# Nanobody variants against a bacterial cysteine-rich CPCC domain-containing protein

Target sequence: MRKDWFEWYVNELGKAKKWVKFRARYLCPCCFMPTLDERASYDICPICFWEDDGQDSDDADVVRYGPNSDYSLTEARINFNKLFTMYRKTEANIDLLALLRKRETGRRTLYEALQNAIESNSDDDWSIAMDIEVRYRELDFDS

Starting nanobody, numbered sequentially along the chain: EVQLVESGGGLVQAGGSLRLSCVASGIISDDDIMAWYRQPPGNERDWVATIYKDRALFADSVKGRFTVSRDNAKNTLYLQMNSLEPEDTATYYCWDLDNFIWGQGTLVTVSS

A model of the two together, with the target as the first chain:
Amino acid sequence: MRKDWFEWYVNELGKAKKWVKFRARYLCPCCFMPTLDERASYDICPICFWEDDGQDSDDADVVRYGPNSDYSLTEARINFNKLFTMYRKTEANIDLLALLRKRETGRRTLYEALQNAIESNSDDDWSIAMDIEVRYRELDFDS
Amino acid sequence: EVQLVESGGGLVQAGGSLRLSCVASGIISDDDIMAWYRQPPGNERDWVATIYKDRALFADSVKGRFTVSRDNAKNTLYLQMNSLEPEDTATYYCWDLDNFIWGQGTLVTVSS
Repeated sequence: MRKDWFEWYVNELGKAKKWVKFRARYLCPCCFMPTLDERASYDICPICFWEDDGQDSDDADVVRYGPNSDYSLTEARINFNKLFTMYRKTEANIDLLALLRKRETGRRTLYEALQNAIESNSDDDWSIAMDIEVRYRELDFDS
Repeated sequence: EVQLVESGGGLVQAGGSLRLSCVASGIISDDDIMAWYRQPPGNERDWVATIYKDRALFADSVKGRFTVSRDNAKNTLYLQMNSLEPEDTATYYCWDLDNFIWGQGTLVTVSS
């Protein structure tokens, strides 16, 4: 049975003093994967494109009008679950979403590798996920 | 240009086995990150497995039933599918991360 990653994230957040980590990485509050080197540093998650302004579950409904425009974290999580990106499906976003679908396979390959590494908690699976991330980030511009 | 060609699909009864091949037109190595995806009829493509060096990762739905290997001398990636179920019916694709390319796919139909 497939893991409920939202439920898992909320449970881990409840155990943490501040922010959730996995293997020296912080979990992205939108897609729950360990893609952030620091929290609240405006790093953009390579999987869901949430730009981390420090929001998390306790203020997820707030729209800050910062780097994530008029999106709340709550909406971003819903959009990611449905569309594999933080962005909403609107007439204004149709071309953006079509572009992101062309690159979706790489993001999904990384996403699945990270999920496997969390579930196994094995050094080898983590190393594979990190190598995939490096390659994915380096290939972002080549096409 | 690298091209990928899948083969080995066909009709098989539930509980049966198939071995899929993905032949690359260019040289592949253990450093290449390659994956199998599948697209069930009328559905989105789903991740099946990733292989990198001597390690493989699998989707939960296929763990324990599928294995992946590569033969670098033949530029070929393999997917061994055992204990097949009707839900495994799909077009299977190989994919190469470094080249962002898909094969044409090979159809697997599992009958009950």

All structures and effects on binding were computed rather than measured.

## I33V + R55S

I33V + R55S fell far behind the starting design in the prediction. Binder I33 (CDR1) had rested against target I132 and R135, while R55 (CDR2) had contacted target I128 and formed a salt bridge with D125. Serine cannot replace that charge pairing, but the variant could not be placed reliably, and neither mutation was isolated.

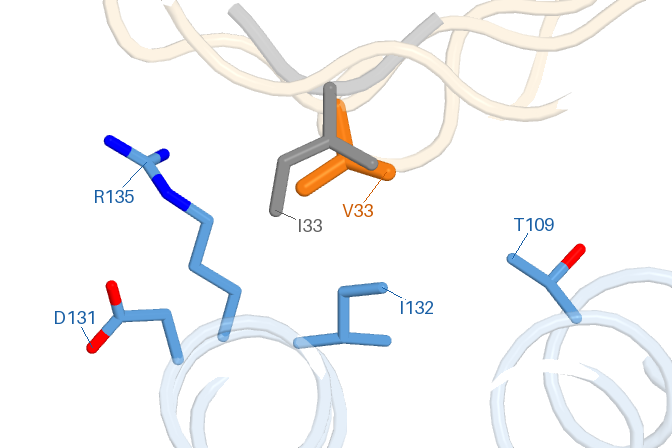
I33V near target I132 and R135, with the old side chain gray, the new one orange and target residues blue. These views use one predicted model apiece and draw its polar contacts as dashes; a bond that most other predictions lack is treated as absent in the text.

## D32T + Y52F + F100Y

With D32T + Y52F + F100Y, predicted affinity rose, making this variant the baseline. In CDR3, F100 had contacted target L139; Y100 also reached F141 and hydrogen-bonded to the backbone of K102, R103 and G106, plausibly through its hydroxyl. Binder F52 (CDR2) lost the tyrosine's hydrogen bond to target D131 but lay against D131 and R135. T32 (CDR1) made no lasting contact. The gain could not be assigned to one mutation.

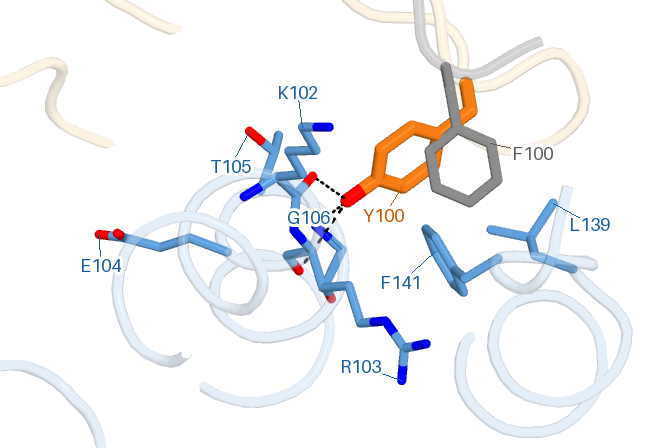
F100Y with target K102, R103, G106, L139 and F141.

## L97D

L97D was predicted to weaken binding. Binder L97 (CDR3) had grazed target G106, I132, R135 and L139, whereas aspartate only brushed K102, T105 and G106. The pose shifted, and framework Y37 lost contact with target R108 and T109. The new charge found no salt-bridge partner, which may have left its desolvation uncompensated.

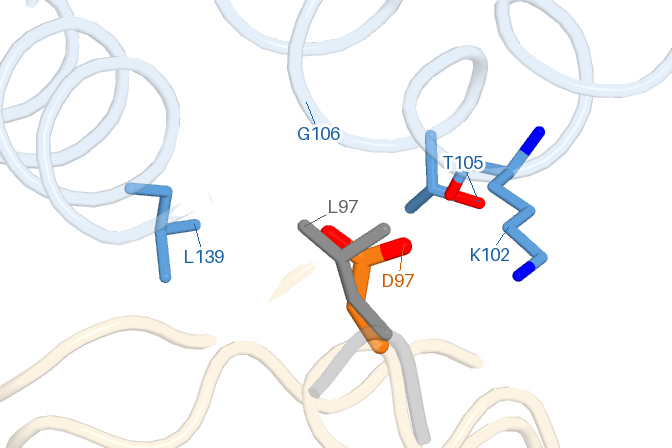
L97D near target K102, T105 and G106, with the old binder superposed on the new pose.

## L57W

Predicted affinity fell sharply with L57W. Binder L57 (CDR2) had lain against target A113, N116, D125 and I128. Tryptophan kept A113 and I128 and reached T109, E112 and I132 in a shifted pose. The indole may have been too bulky, although the contacts alone did not explain so large a loss.

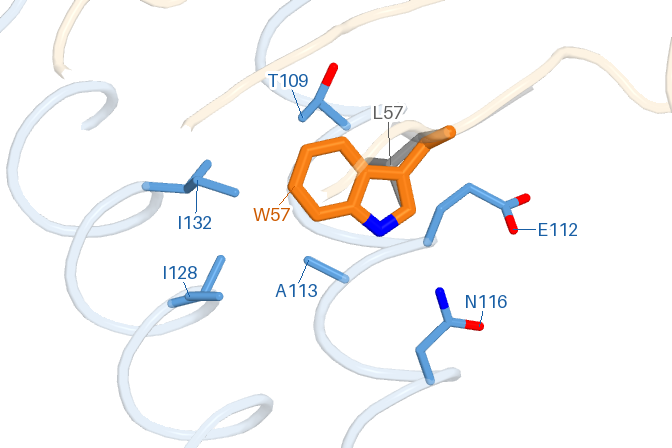
L57W among target T109, E112, A113 and I132, with the old binder superposed on the new pose.

## L57F

L57F outperformed the baseline in silico and replaced it. Phenylalanine kept target A113 and exchanged N116, D125 and I128 for T109, E112 and I132. As the pose shifted, binder Y37 and T50 gained hydrogen bonds to target T105 and T109, respectively. Tryptophan had reached much the same patch, suggesting that the smaller ring fitted this helical surface better.

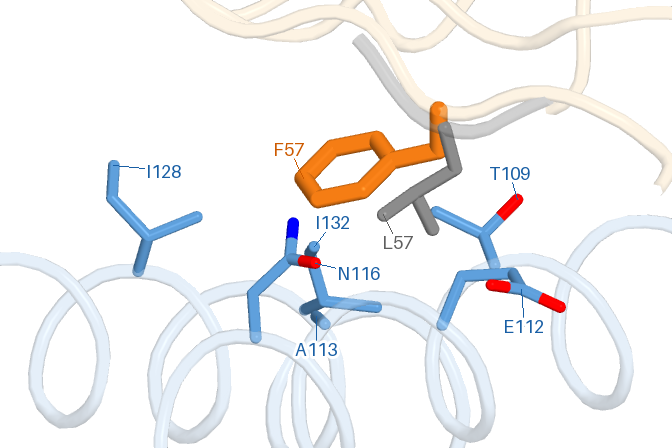
L57F among target T109, E112, A113 and I132, with the old binder superposed on the new pose.

## I33V + L97F

I33V + L97F made the nanobody less likely to bind, by the model. Binder V33 retained isoleucine's contact with target R135, and F97 added G106 and R135 to leucine's contacts with T105 and L139. The broader contact brought no net benefit, and the cause of the decline was unclear.

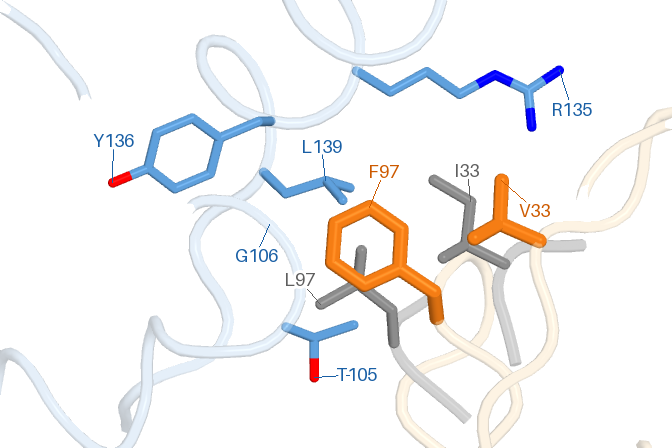
L97F + I33V near target T105, G106, R135 and L139.

## F52T + W95Y

F52T + W95Y left predicted affinity essentially unchanged, and the baseline was kept. Binder T52 held on to target I132 but lost D131. In CDR3, Y95 still touched target T105, without tryptophan's hydrogen bond. A new salt bridge between framework E44 and target R101 may have offset these losses.

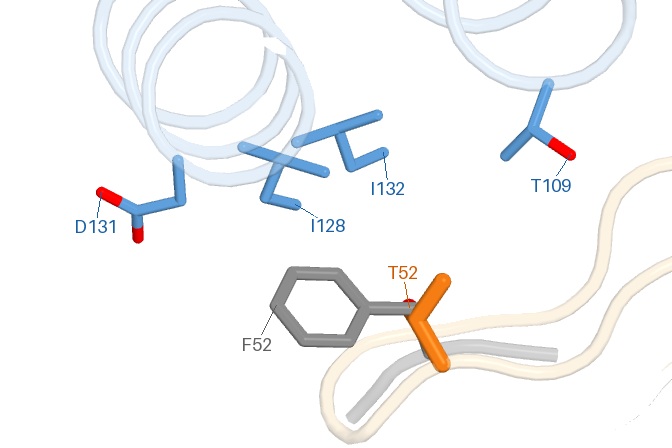
F52T beside target D131 and I132.

## F52L

F52L came out far behind in the prediction. Binder F52 had rested on target D131 and I132, but leucine only skimmed these residues and I128. The pose moved, and binder Y37 exchanged its hydrogen bonds to target T105 for one to the L139 backbone. Since threonine had been tolerated alongside W95Y, leucine's shape may have mattered more than the missing ring.

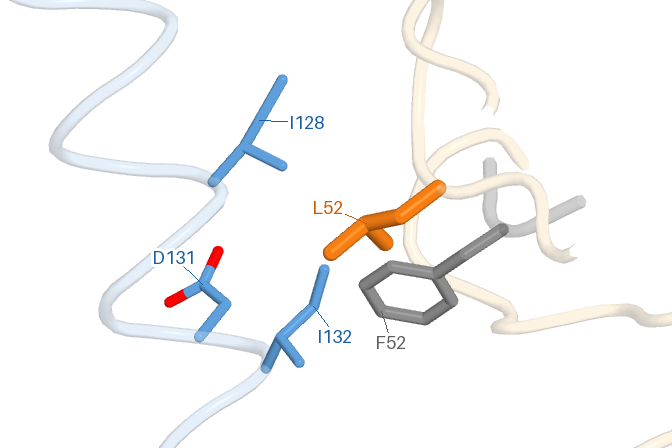
F52L beside target I128, D131 and I132.

## F52L + F57Y

F52L + F57Y also underperformed badly in silico. Binder L52 now sat against target I128, D131 and I132, while Y57 lost T109 and gained N116 and I128. Binder Y37 again moved toward target L139, and binder K53 lost its salt bridge to D131. F52L alone had caused a similar shift, so the tyrosine's own effect remained uncertain.

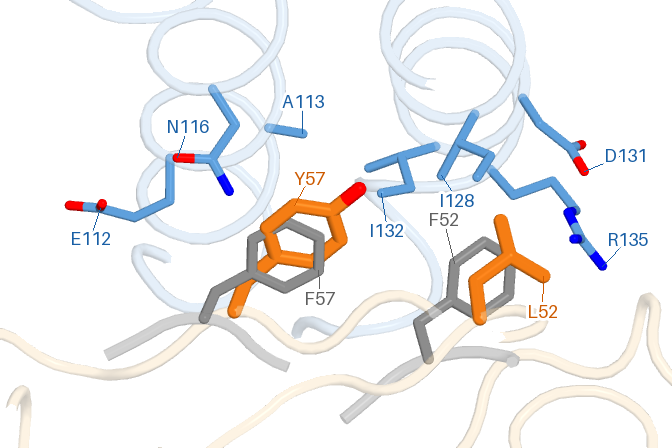
F57Y + F52L with target E112, A113, N116, I128, D131 and I132.

## F57M

F57M was predicted to weaken binding substantially. Methionine touched the same target residues as phenylalanine: T109, E112, A113 and I132. However, binder Y37 lost its hydrogen bond to the target T105 backbone, and W95 lost T105 entirely. A flexible chain may have braced the interface less well than a rigid ring.

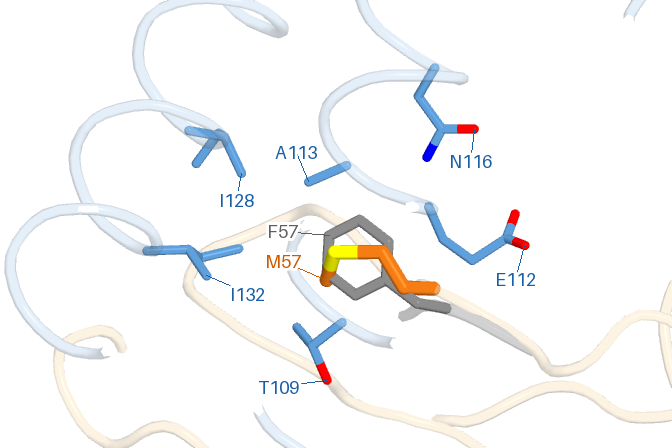
F57M among target T109, E112, A113 and I132.

## A35K + F57Q + D98F

With A35K + F57Q + D98F, predicted affinity dropped steeply. The nanobody adopted a different pose, in which K35 (CDR1), formerly an alanine close to target T105, paired with target E51. Binder Q57 left the phenylalanine's patch and hydrogen-bonded to target S69. F98 (CDR3) traded aspartate's salt bridge with target R135 for contacts with L99, K102 and R103. Any of these mutations could have disrupted the original arrangement.

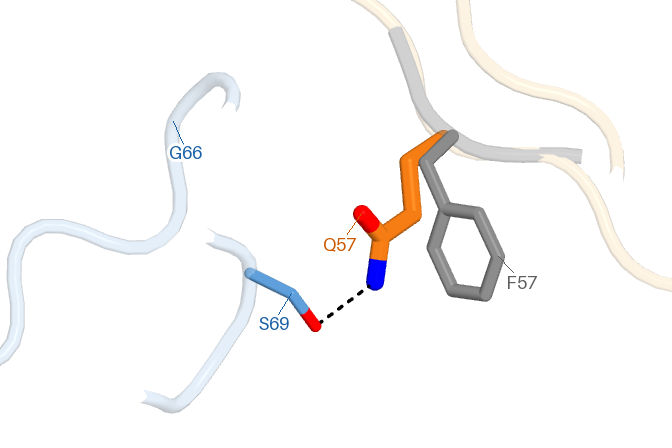
F57Q near target G66 and S69, with the old binder superposed on the new pose.

## F57K + W95T

F57K + W95T was much less likely to bind, according to the model. No dependable pose emerged. The mutations removed the ring that had covered target A113 and I132 and the tryptophan that had hydrogen-bonded to T105. Lysine probably suited that partly nonpolar patch poorly, but its effect was not isolated.

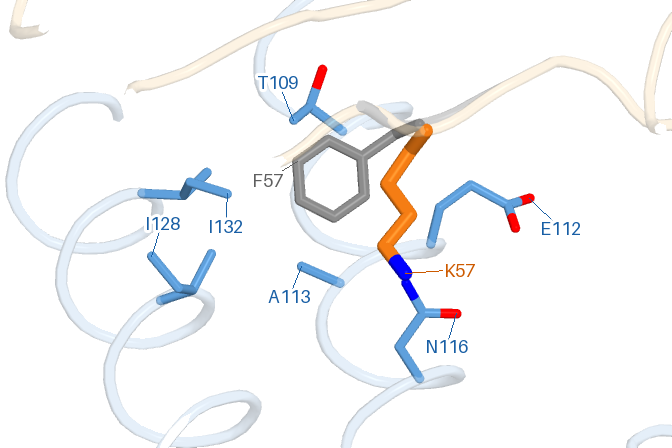
F57K superposed on the earlier pose, near target T109, E112, A113 and I132.

## L97V

L97V lowered predicted affinity. The shorter binder side chain touched target Y136 instead of T105 and L139, and binder W95 lost its hydrogen bond to T105. Valine apparently lacked the reach to span the same gap.

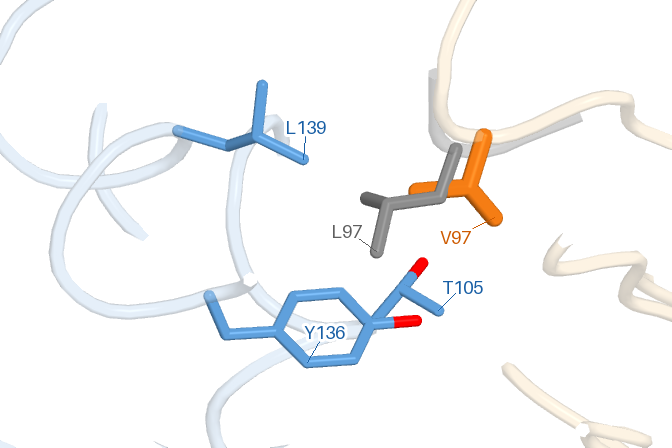
L97V near target T105, Y136 and L139.

## W95G + L97D

W95G + L97D came out ahead in the prediction and became the baseline. Binder D97 kept leucine's contacts with target T105 and L139 and took over the R135 salt bridge from binder D98. G95 made no persistent contact, but binder I33 and A35 settled against target T105, with I33 also reaching T109.

L97D alone had underperformed in an earlier baseline. Removing the bulky tryptophan may have let the aspartate find its partner, although L57F had also been added in the meantime.

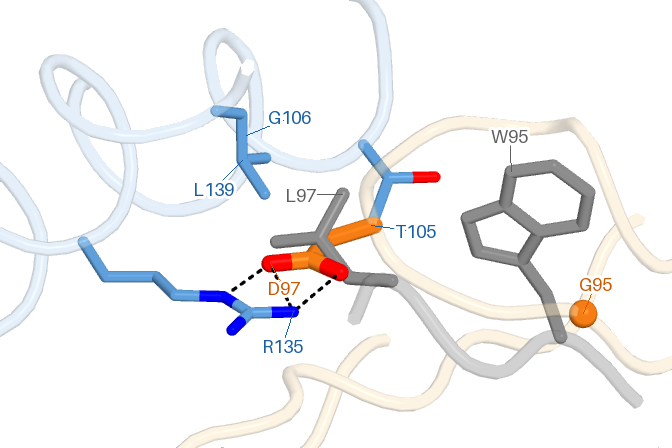
L97D + W95G near target T105, G106, R135 and L139.

## T32W + D97I

T32W + D97I underperformed in silico. Binder W32, replacing a threonine that had grazed target R135, found no stable partner. I97 contacted target T105, G106 and T109 but could not form the R135 salt bridge, and binder I33 and A35 lost their hold on T105. These losses plausibly explained the decline, though W32 may have contributed.

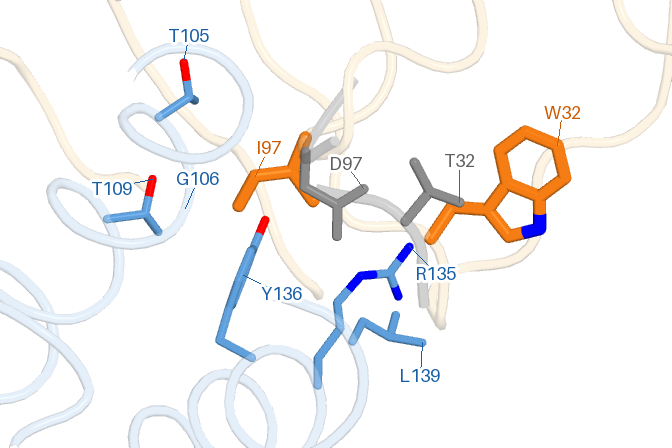
D97I + T32W near target T105, G106, T109 and R135.

## I33R + T50Y + Y100F

I33R + T50Y + Y100F fell far behind in the prediction. The binding geometry could not be established. Binder I33 had contacted target T105 and T109, T50 (CDR2) had hydrogen-bonded to T109, and Y100 had touched K102. Arginine and tyrosine may have crowded the surface around T109, but the mutations were not tested separately.

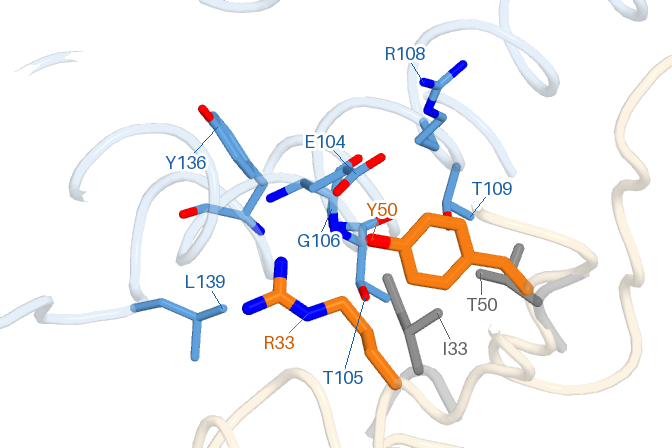
I33R + T50Y superposed on the earlier pose, near target T105, R108 and T109.

## Final design and target preferences

The best design carried D32T + Y52F + L57F + W95G + L97D + F100Y. It came out far ahead of the start in the prediction, with a confidently modelled interface.

Final sequence: EVQLVESGGGLVQAGGSLRLSCVASGIISDDTIMAWYRQPPGNERDWVATIFKDRAFFADSVKGRFTVSRDNAKNTLYLQMNSLEPEDTATYYCGDDDNYIWGQGTLVTVSS

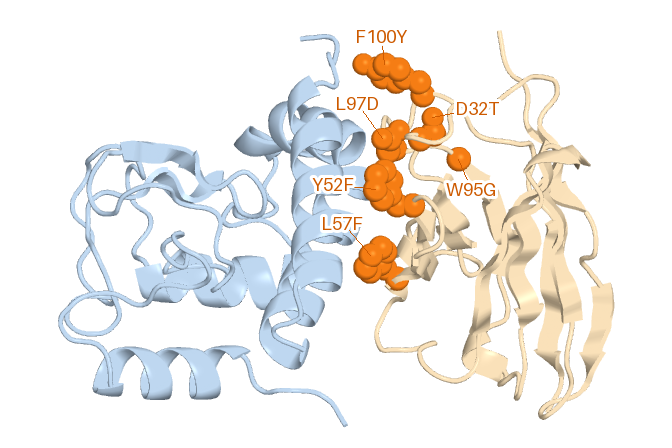
The final complex, with the target pale blue, the binder pale orange and mutated side chains as orange spheres.

The predictions favored a close fit around target T105 and T109, with nonpolar contact from binder I33 and A35 and hydrogen bonds from Y37 and T50. The patch formed by target T109, E112, A113 and I132 preferred phenylalanine at binder position 57, the only mutation that improved the prediction on its own. Binder F52 covered target D131 and I132, while framework W47 lay against R108 and E112.

Complementary charges surrounded this core: binder K53, R55, K63 and E44 paired with target D131, D125, E112 and K89, respectively. Target R135 was served by the backbone of binder D31 and by aspartate at 97, which was favored when accompanied by G95 and F57.

The predictions argued against tryptophan or methionine at binder position 57, leucine at 52 and valine at 97. Less certainly, they disfavored polar residues at 57, larger side chains at 33, 35 and 50, and removal of the charges that paired with target D125 and R135.